# Changing a minibinder against a Desulfovibrionaceae toxin

The target was a toxin from Desulfovibrionaceae bacteria, possibly a single domain of a larger protein. Its binding site spanned several helices, their neighbouring loops and the C-terminal end of the chain.

Target sequence: MTPEQLANSYLAALWDGILPVNPIKFANAIGLQVIPEESLQGCNRSGEYREGVIAFNPGHHSNRTRFTVAHELGHHALQHGPSARETHSFGYSWKEQQANEFAASLIMPREAITQLLSEGVTNLNDMARSFGVSPRAMEIRLERLGYL

Starting design, a 75-residue minibinder: RKLTRKQRERLRRRAARQRARELGLPPAAARNVVVPDSAIEYMLYLGDGDDDDFSDGDSLEAVQARLEERLRRRQ

Every effect reported here rests on a predicted complex, so structures and outcomes alike were computed, not measured. Each mutant was made from and compared with the current lead, initially the starting design. Changes always refer to the binder, and the residues they contact belong to the target.

## 1. Leu23Pro, Asp48Asn, Gly49Ser

This mutant ranked far worse and yielded no reliable complex. Loop residue Asp48 had formed a salt bridge with target Arg64, which neutral asparagine cannot reproduce. Gly49 had only grazed the target, and Leu23 had no lasting contact, but proline could have disrupted the first helix. Either lost charge or a disturbed backbone might explain the result.

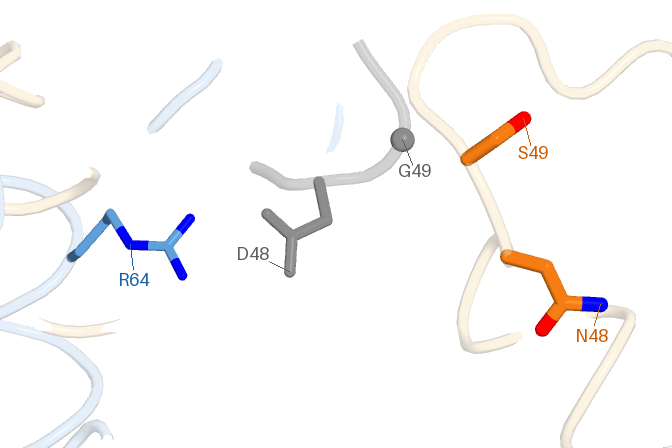
Asp48Asn and Gly49Ser laid onto the earlier pose near target Arg64, with old side chains gray, new ones orange and target residues blue. The close-ups each come from a single predicted structure, whose polar contacts are dashed; a bond that most other predictions lack is treated as absent in the text.

## 2. Pro36Asp, Leu60Phe, Leu67Phe

These changes left the ranking about the same, and the lead stayed. Loop position 36 traded packing on target Tyr92 for a hydrogen bond to Ser93. In the last helix, Phe60 added target Asn125 to its Leu124 contact, while Phe67 kept leucine's partners and also reached Leu117, Thr122, Met127 and Leu142. More contacts did not amount to a better design.

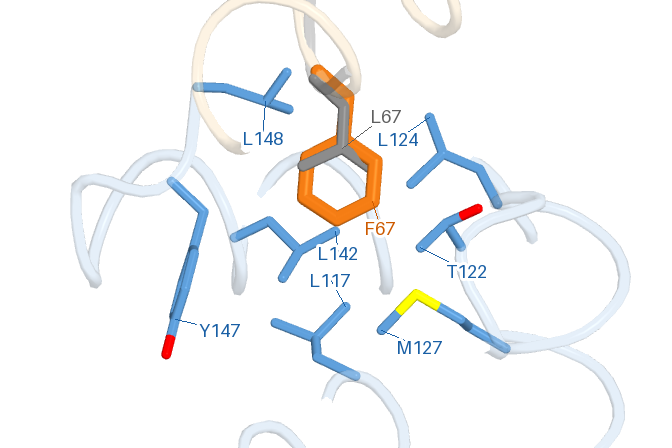
Leu67Phe among target Leu117, Leu124, Met127, Leu142, Tyr147 and Leu148.

## 3. Arg1Lys, Pro36Asp, Val63Glu

The combination was predicted to bind worse. Lys1, like arginine, hardly reached target Glu143, and Asp36 again bonded to Ser93. Val63, in the last helix, had rested on target Leu124, Glu139 and Leu148. In a shifted pose, Glu63 instead met target Ser62 and Arg66, and binder Asp48 lost its salt bridge. A negative charge probably suited the original greasy, partly acidic patch poorly.

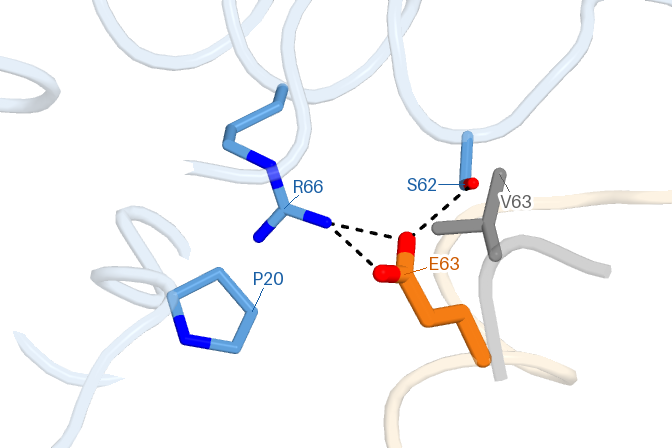
Val63Glu with target Pro20, Ser62 and Arg66, the old binder laid onto the new pose.

## 4. Leu46Asp, Arg66Asn, Arg74Leu

With these changes the design ranked far worse, and its placement became uncertain. Leu46, in the third helix, had packed against target Arg64 and Phe67, and aspartate is a poor partner for an aromatic face. In the last helix, binder Arg66 had leaned on target Leu148, while Arg74 had touched Tyr147 and bonded to the Gly146 backbone. Any of these losses could have contributed.

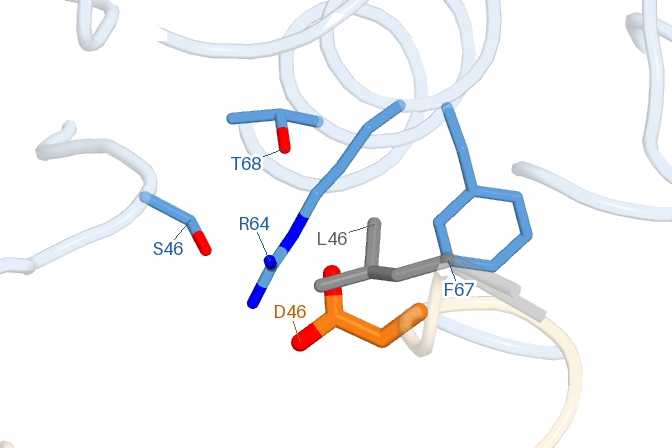
Leu46Asp beside target Ser46, Arg64, Phe67 and Thr68.

## 5. Gln18His

This single change made no appreciable difference to the ranking and was not kept. Gln18, in the first helix, had hydrogen-bonded to the backbone of target Cys43, whereas histidine bonded to Ser46. One polar contact apparently stood in for another.

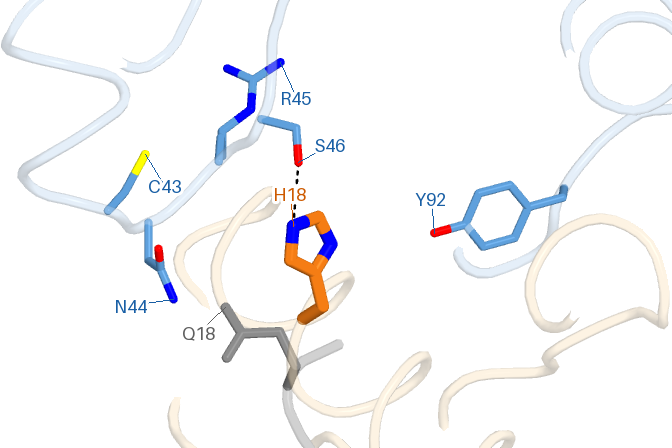
Gln18His near target Cys43, Asn44, Arg45, Ser46 and Tyr92.

## 6. Tyr45Val

Valine here was predicted to bind worse. From the third helix, Tyr45 had reached into a hydrophobic pocket formed by target Phe67, Ala104, Met108, Ala137 and Ile140. Valine touched only Phe67 and Ala137, and the binder shifted. Since nothing else was changed, the loss belonged to this position, probably because the short side chain left the pocket underfilled.

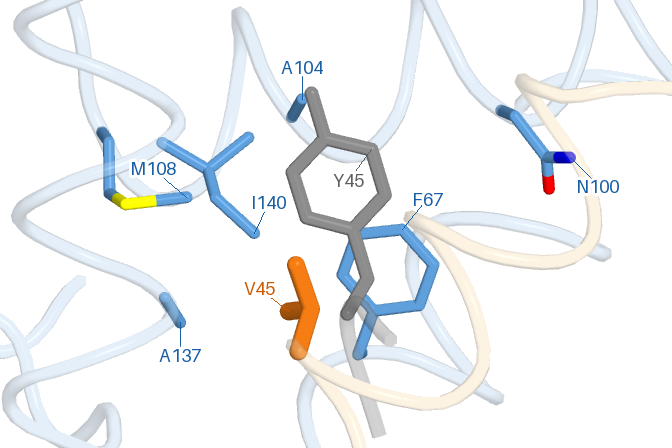
Tyr45Val among target Phe67, Ala104, Met108, Ala137 and Ile140.

## 7. Leu67Ala

The alanine mutant ranked worse. Leu67 had covered target Leu124, Tyr147 and Leu148, but alanine reached only Leu148. Binder residues 60, 63 and 64 also lost contacts, suggesting that a bulky hydrophobic side chain here helped seat the whole last helix.

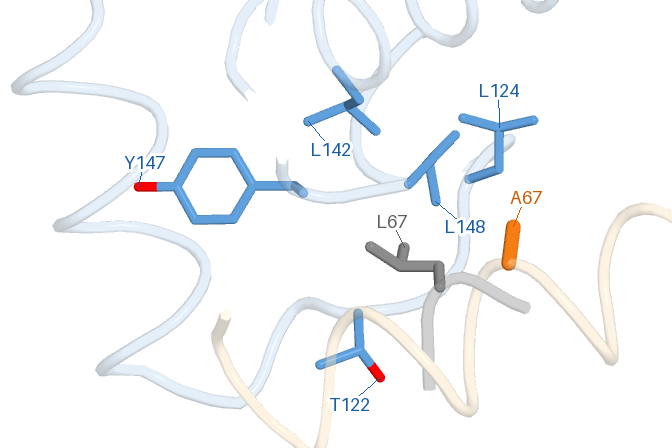
Leu67Ala beside target Leu124, Leu142, Tyr147 and Leu148.

## 8. Arg1Met, Gln18Arg, Pro36Asp

This mutant was predicted to bind better and became the current lead. Where Arg1 had scarcely met the target, Met1 packed on Glu139 and Ile140 and made a backbone hydrogen bond to Glu143. Asp36 bonded to and packed against target Ser93. Arg18 gave up the Cys43 bond and sat near the like-charged target Arg64, hardly an obvious benefit. Binder Leu60 also moved from target Leu124 to Arg136.

Methionine's flexible, nonpolar chain offered a plausible explanation, especially as Asp36 had already appeared without a gain, but no change was isolated.

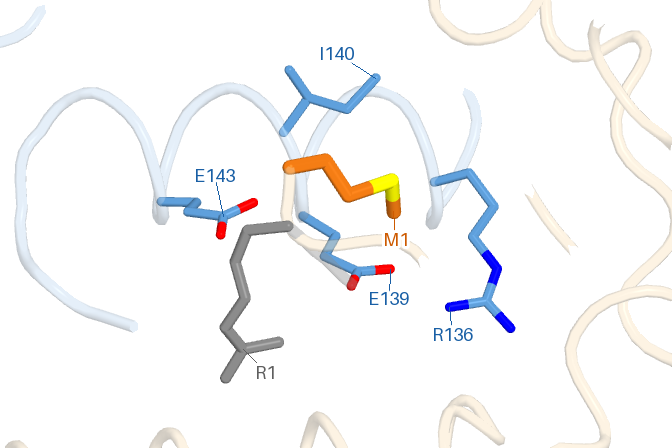
Arg1Met with target Arg136, Glu139, Ile140 and Glu143.

## 9. Arg19Lys, Leu44Met, Leu46Phe

Despite their mild chemistry, these changes ranked far worse. Neither residue at 19 held a persistent contact. In the third helix, Met44 still packed on target Ile140, and Phe46 retained Arg64 and Phe67 while adding a backbone bond to Arg64. Elsewhere, binder Glu41 lost its bond to target Asn100, and Asp51 its salt bridge to Arg136. The new shapes may have fitted less well, but the contacts did not clearly explain so large a drop.

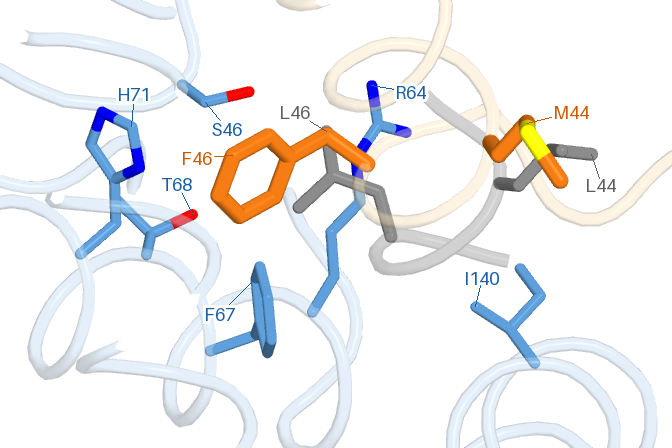
Leu46Phe and Leu44Met near target Arg64, Phe67, His71 and Ile140.

## 10. Met1Ala, Val34Tyr, Asp36Gln

Here the design was predicted to bind worse. Ala1 contacted target Arg144 instead of methionine's Glu139, Ile140 and Glu143. In the loop, Tyr34 lost valine's packing on target Phe90, and Gln36 merely brushed Tyr92 instead of bonding to Ser93. The result fitted a role for Met1 or Asp36 without separating them.

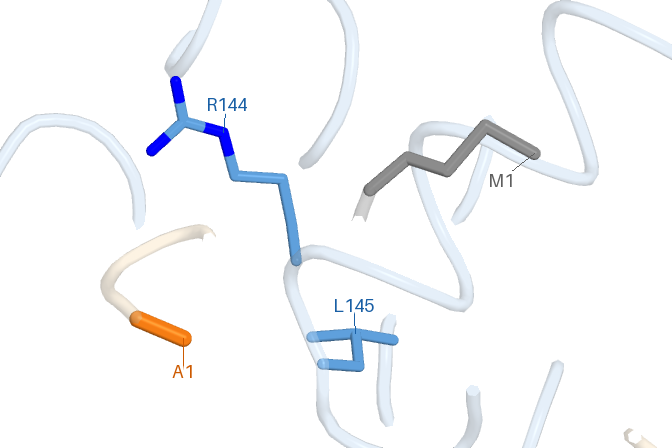
Met1Ala with target Arg144 and Leu145, the old binder laid onto the new pose.

## 11. Asp51Glu

The glutamate mutant ranked better and took over as the current lead. Both acids at this loop position formed a salt bridge with target Arg136, so the contacts alone did not explain the gain. The extra methylene may have let the charges pair with less strain. Binder Glu41 lost its bond to target Asn100, which was evidently dispensable here.

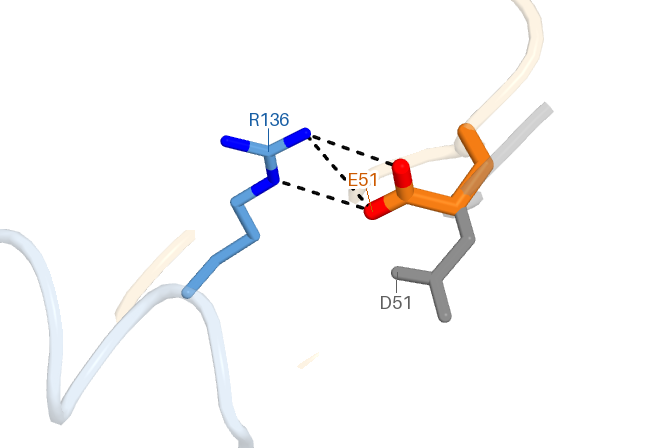
Asp51Glu beside target Arg136.

## 12. Asp36Leu, Tyr42Ser, Asp48Glu

Together these were predicted to bind far worse. Leu36 could not keep the side-chain bond to target Ser93. Tyr42, in the third helix, had packed on target Phe67 and His71, whereas serine left both and bonded to Asn100. Glu48 preserved the Arg64 salt bridge, but binder Ser38 lost contacts with target Glu96 and Asn100. Lost packing at 42 was one likely contributor.

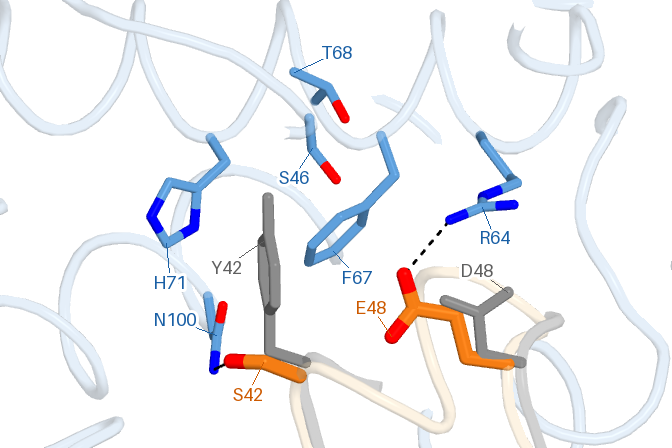
Tyr42Ser and Asp48Glu near target Arg64, Phe67, His71 and Asn100.

## 13. Val34Thr, Leu60Phe, Leu67Ala

This trio ranked far worse, with no dependable binding arrangement. Val34 had no stable contact in this lead, Leu60 lay against target Pro135 and Arg136, and Leu67 against Tyr147 and Leu148. Ala67 had already been unfavorable alone. Phe60 had appeared in a neutral mutant, though it may have fitted differently now that position 60 had new neighbours.

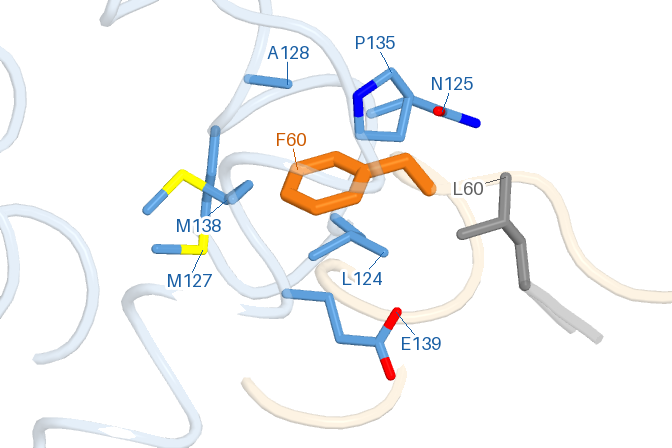
Leu60Phe laid onto the earlier pose near target Leu124, Asn125, Pro135 and Glu139.

## 14. Tyr42Phe, Leu44Lys, Leu60Lys

The mutant ranked far worse and could not be placed with confidence. Phenylalanine retained the ring that had met target Phe67 and His71, making it the mildest change. Leu44 had packed on target Ile140, with a backbone bond to Ser134, and Leu60 on Pro135 and Arg136. The lysines were likelier causes, since they put positive charge at packing positions, one beside an arginine.

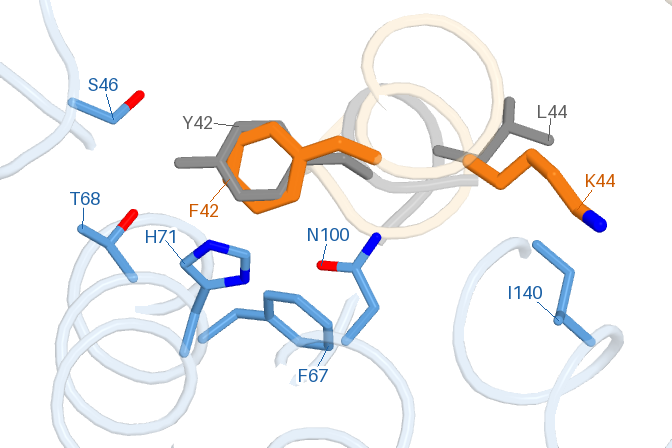
Tyr42Phe and Leu44Lys near target Phe67, His71, Asn100 and Ile140.

## 15. Met1Asn, Ser38Asp, Leu44Tyr

Predicted binding was far worse for this set. In a shifted pose, Asn1 lost methionine's packing and made a backbone bond to target Arg144. Ser38, in the third helix, had nestled against target Glu96 and Gln97 and bonded to Asn100 through its backbone. Asp38 lay on Tyr92 instead, perhaps repelled by Glu96. Tyr44 kept target Ile140 but lost the Ser134 bond, and binder Glu51 lost its salt bridge.

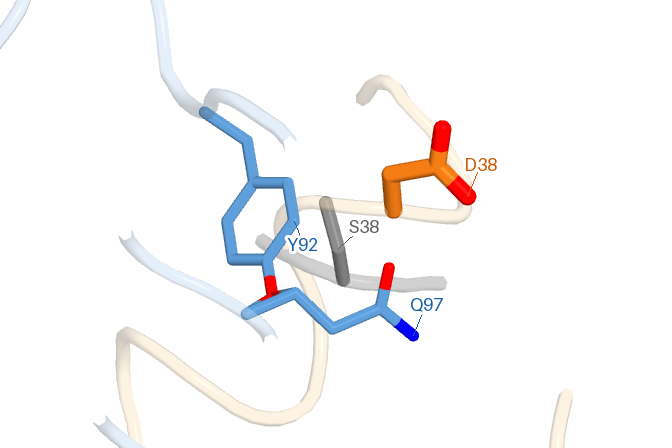
Ser38Asp with target Tyr92 and Gln97, the old binder laid onto the new pose.

## 16. Tyr45Thr, Asp48Thr, Glu51Arg

These changes ranked far worse, and no convincing complex emerged. Threonine removed the pocket-filling ring at 45 and the acid that had paired with target Arg64. Arg51 put a positive charge where glutamate had paired with target Arg136. Each was a plausible cause, though their shares could not be separated.

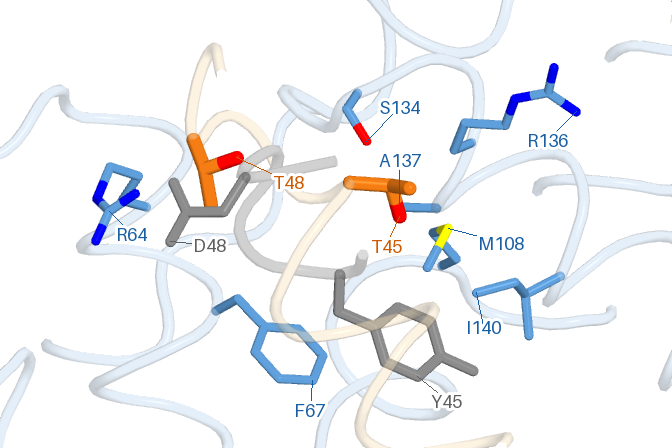
Tyr45Thr and Asp48Thr laid onto the earlier pose near target Arg64, Phe67, Met108 and Ile140.

## 17. Arg19Lys, Tyr42Leu, Asp58His

This mutant was predicted to bind better and became the current lead. Lys19 lost the hydrogen bond that arginine made to target Tyr92 in the preceding lead. Leu42 kept the packing on target Phe67 and His71, so an aromatic ring was not required. Loop residue Asp58 had sat near the like-charged target Glu139, whereas histidine hydrogen-bonded to it and kept the backbone bond to Arg136. Relieving that repulsion may have helped, although the three changes were not separated.

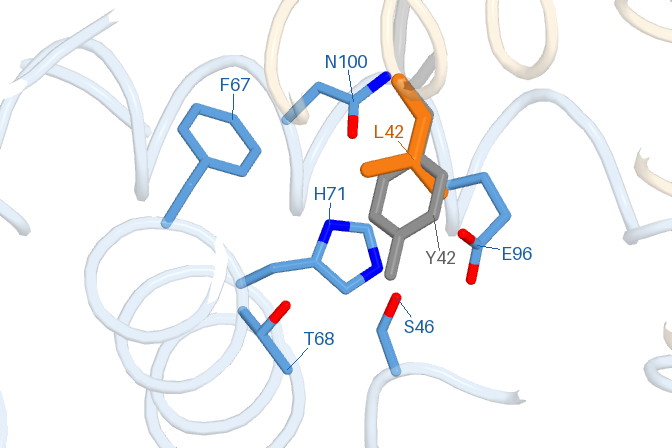
Tyr42Leu among target Ser46, Phe67, Thr68, His71, Glu96 and Asn100.

## What the predictions favored

The best design carried Arg1Met, Gln18Arg, Arg19Lys, Pro36Asp, Tyr42Leu, Asp51Glu and Asp58His. It ranked far better than the start, and its interface was predicted with confidence.

Final design: MKLTRKQRERLRRRAARRKARELGLPPAAARNVVVDDSAIELMLYLGDGDEDDFSDGHSLEAVQARLEERLRRRQ

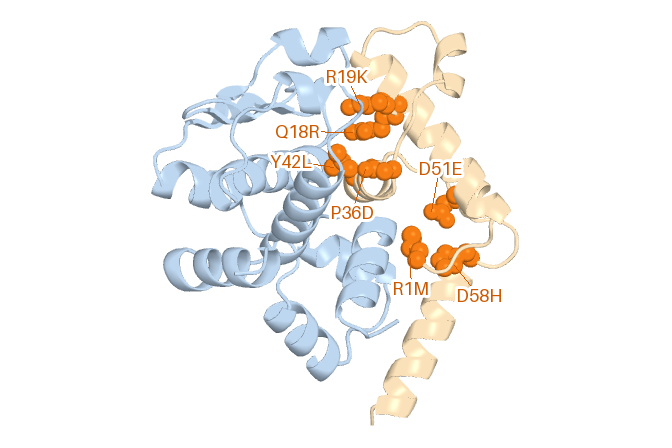
The whole final complex, with the target pale blue, the binder pale orange and side chains that differ from the start as orange spheres.

The predictions favored two hydrophobic anchors, each supported by a single change. Binder position 45 needed a large side chain, such as tyrosine, in the pocket between target Phe67, Met108 and Ile140. Position 67 needed leucine-like bulk against target Tyr147 and Leu148. Around these, the best design used leucines at 42, 44, 46, 60 and 71, valine at 63, a small serine at 38 and methionine at 1.

Among polar contacts, the predictions favored acids facing the target's arginines: binder Asp48 at Arg64 and, on direct evidence, glutamate over aspartate at 51 for Arg136. Binder Asp36 and His58 supplied hydrogen bonds to target Ser93 and Glu139, though their value was seen only in combinations.

The clearest thing to avoid was shrinking either anchor. Grouped changes also argued, less firmly, against charges at packing positions 38, 44, 46, 60 and 63, against removing the acids at 48 and 51, and against assuming that a larger residue or an extra contact would improve predicted binding.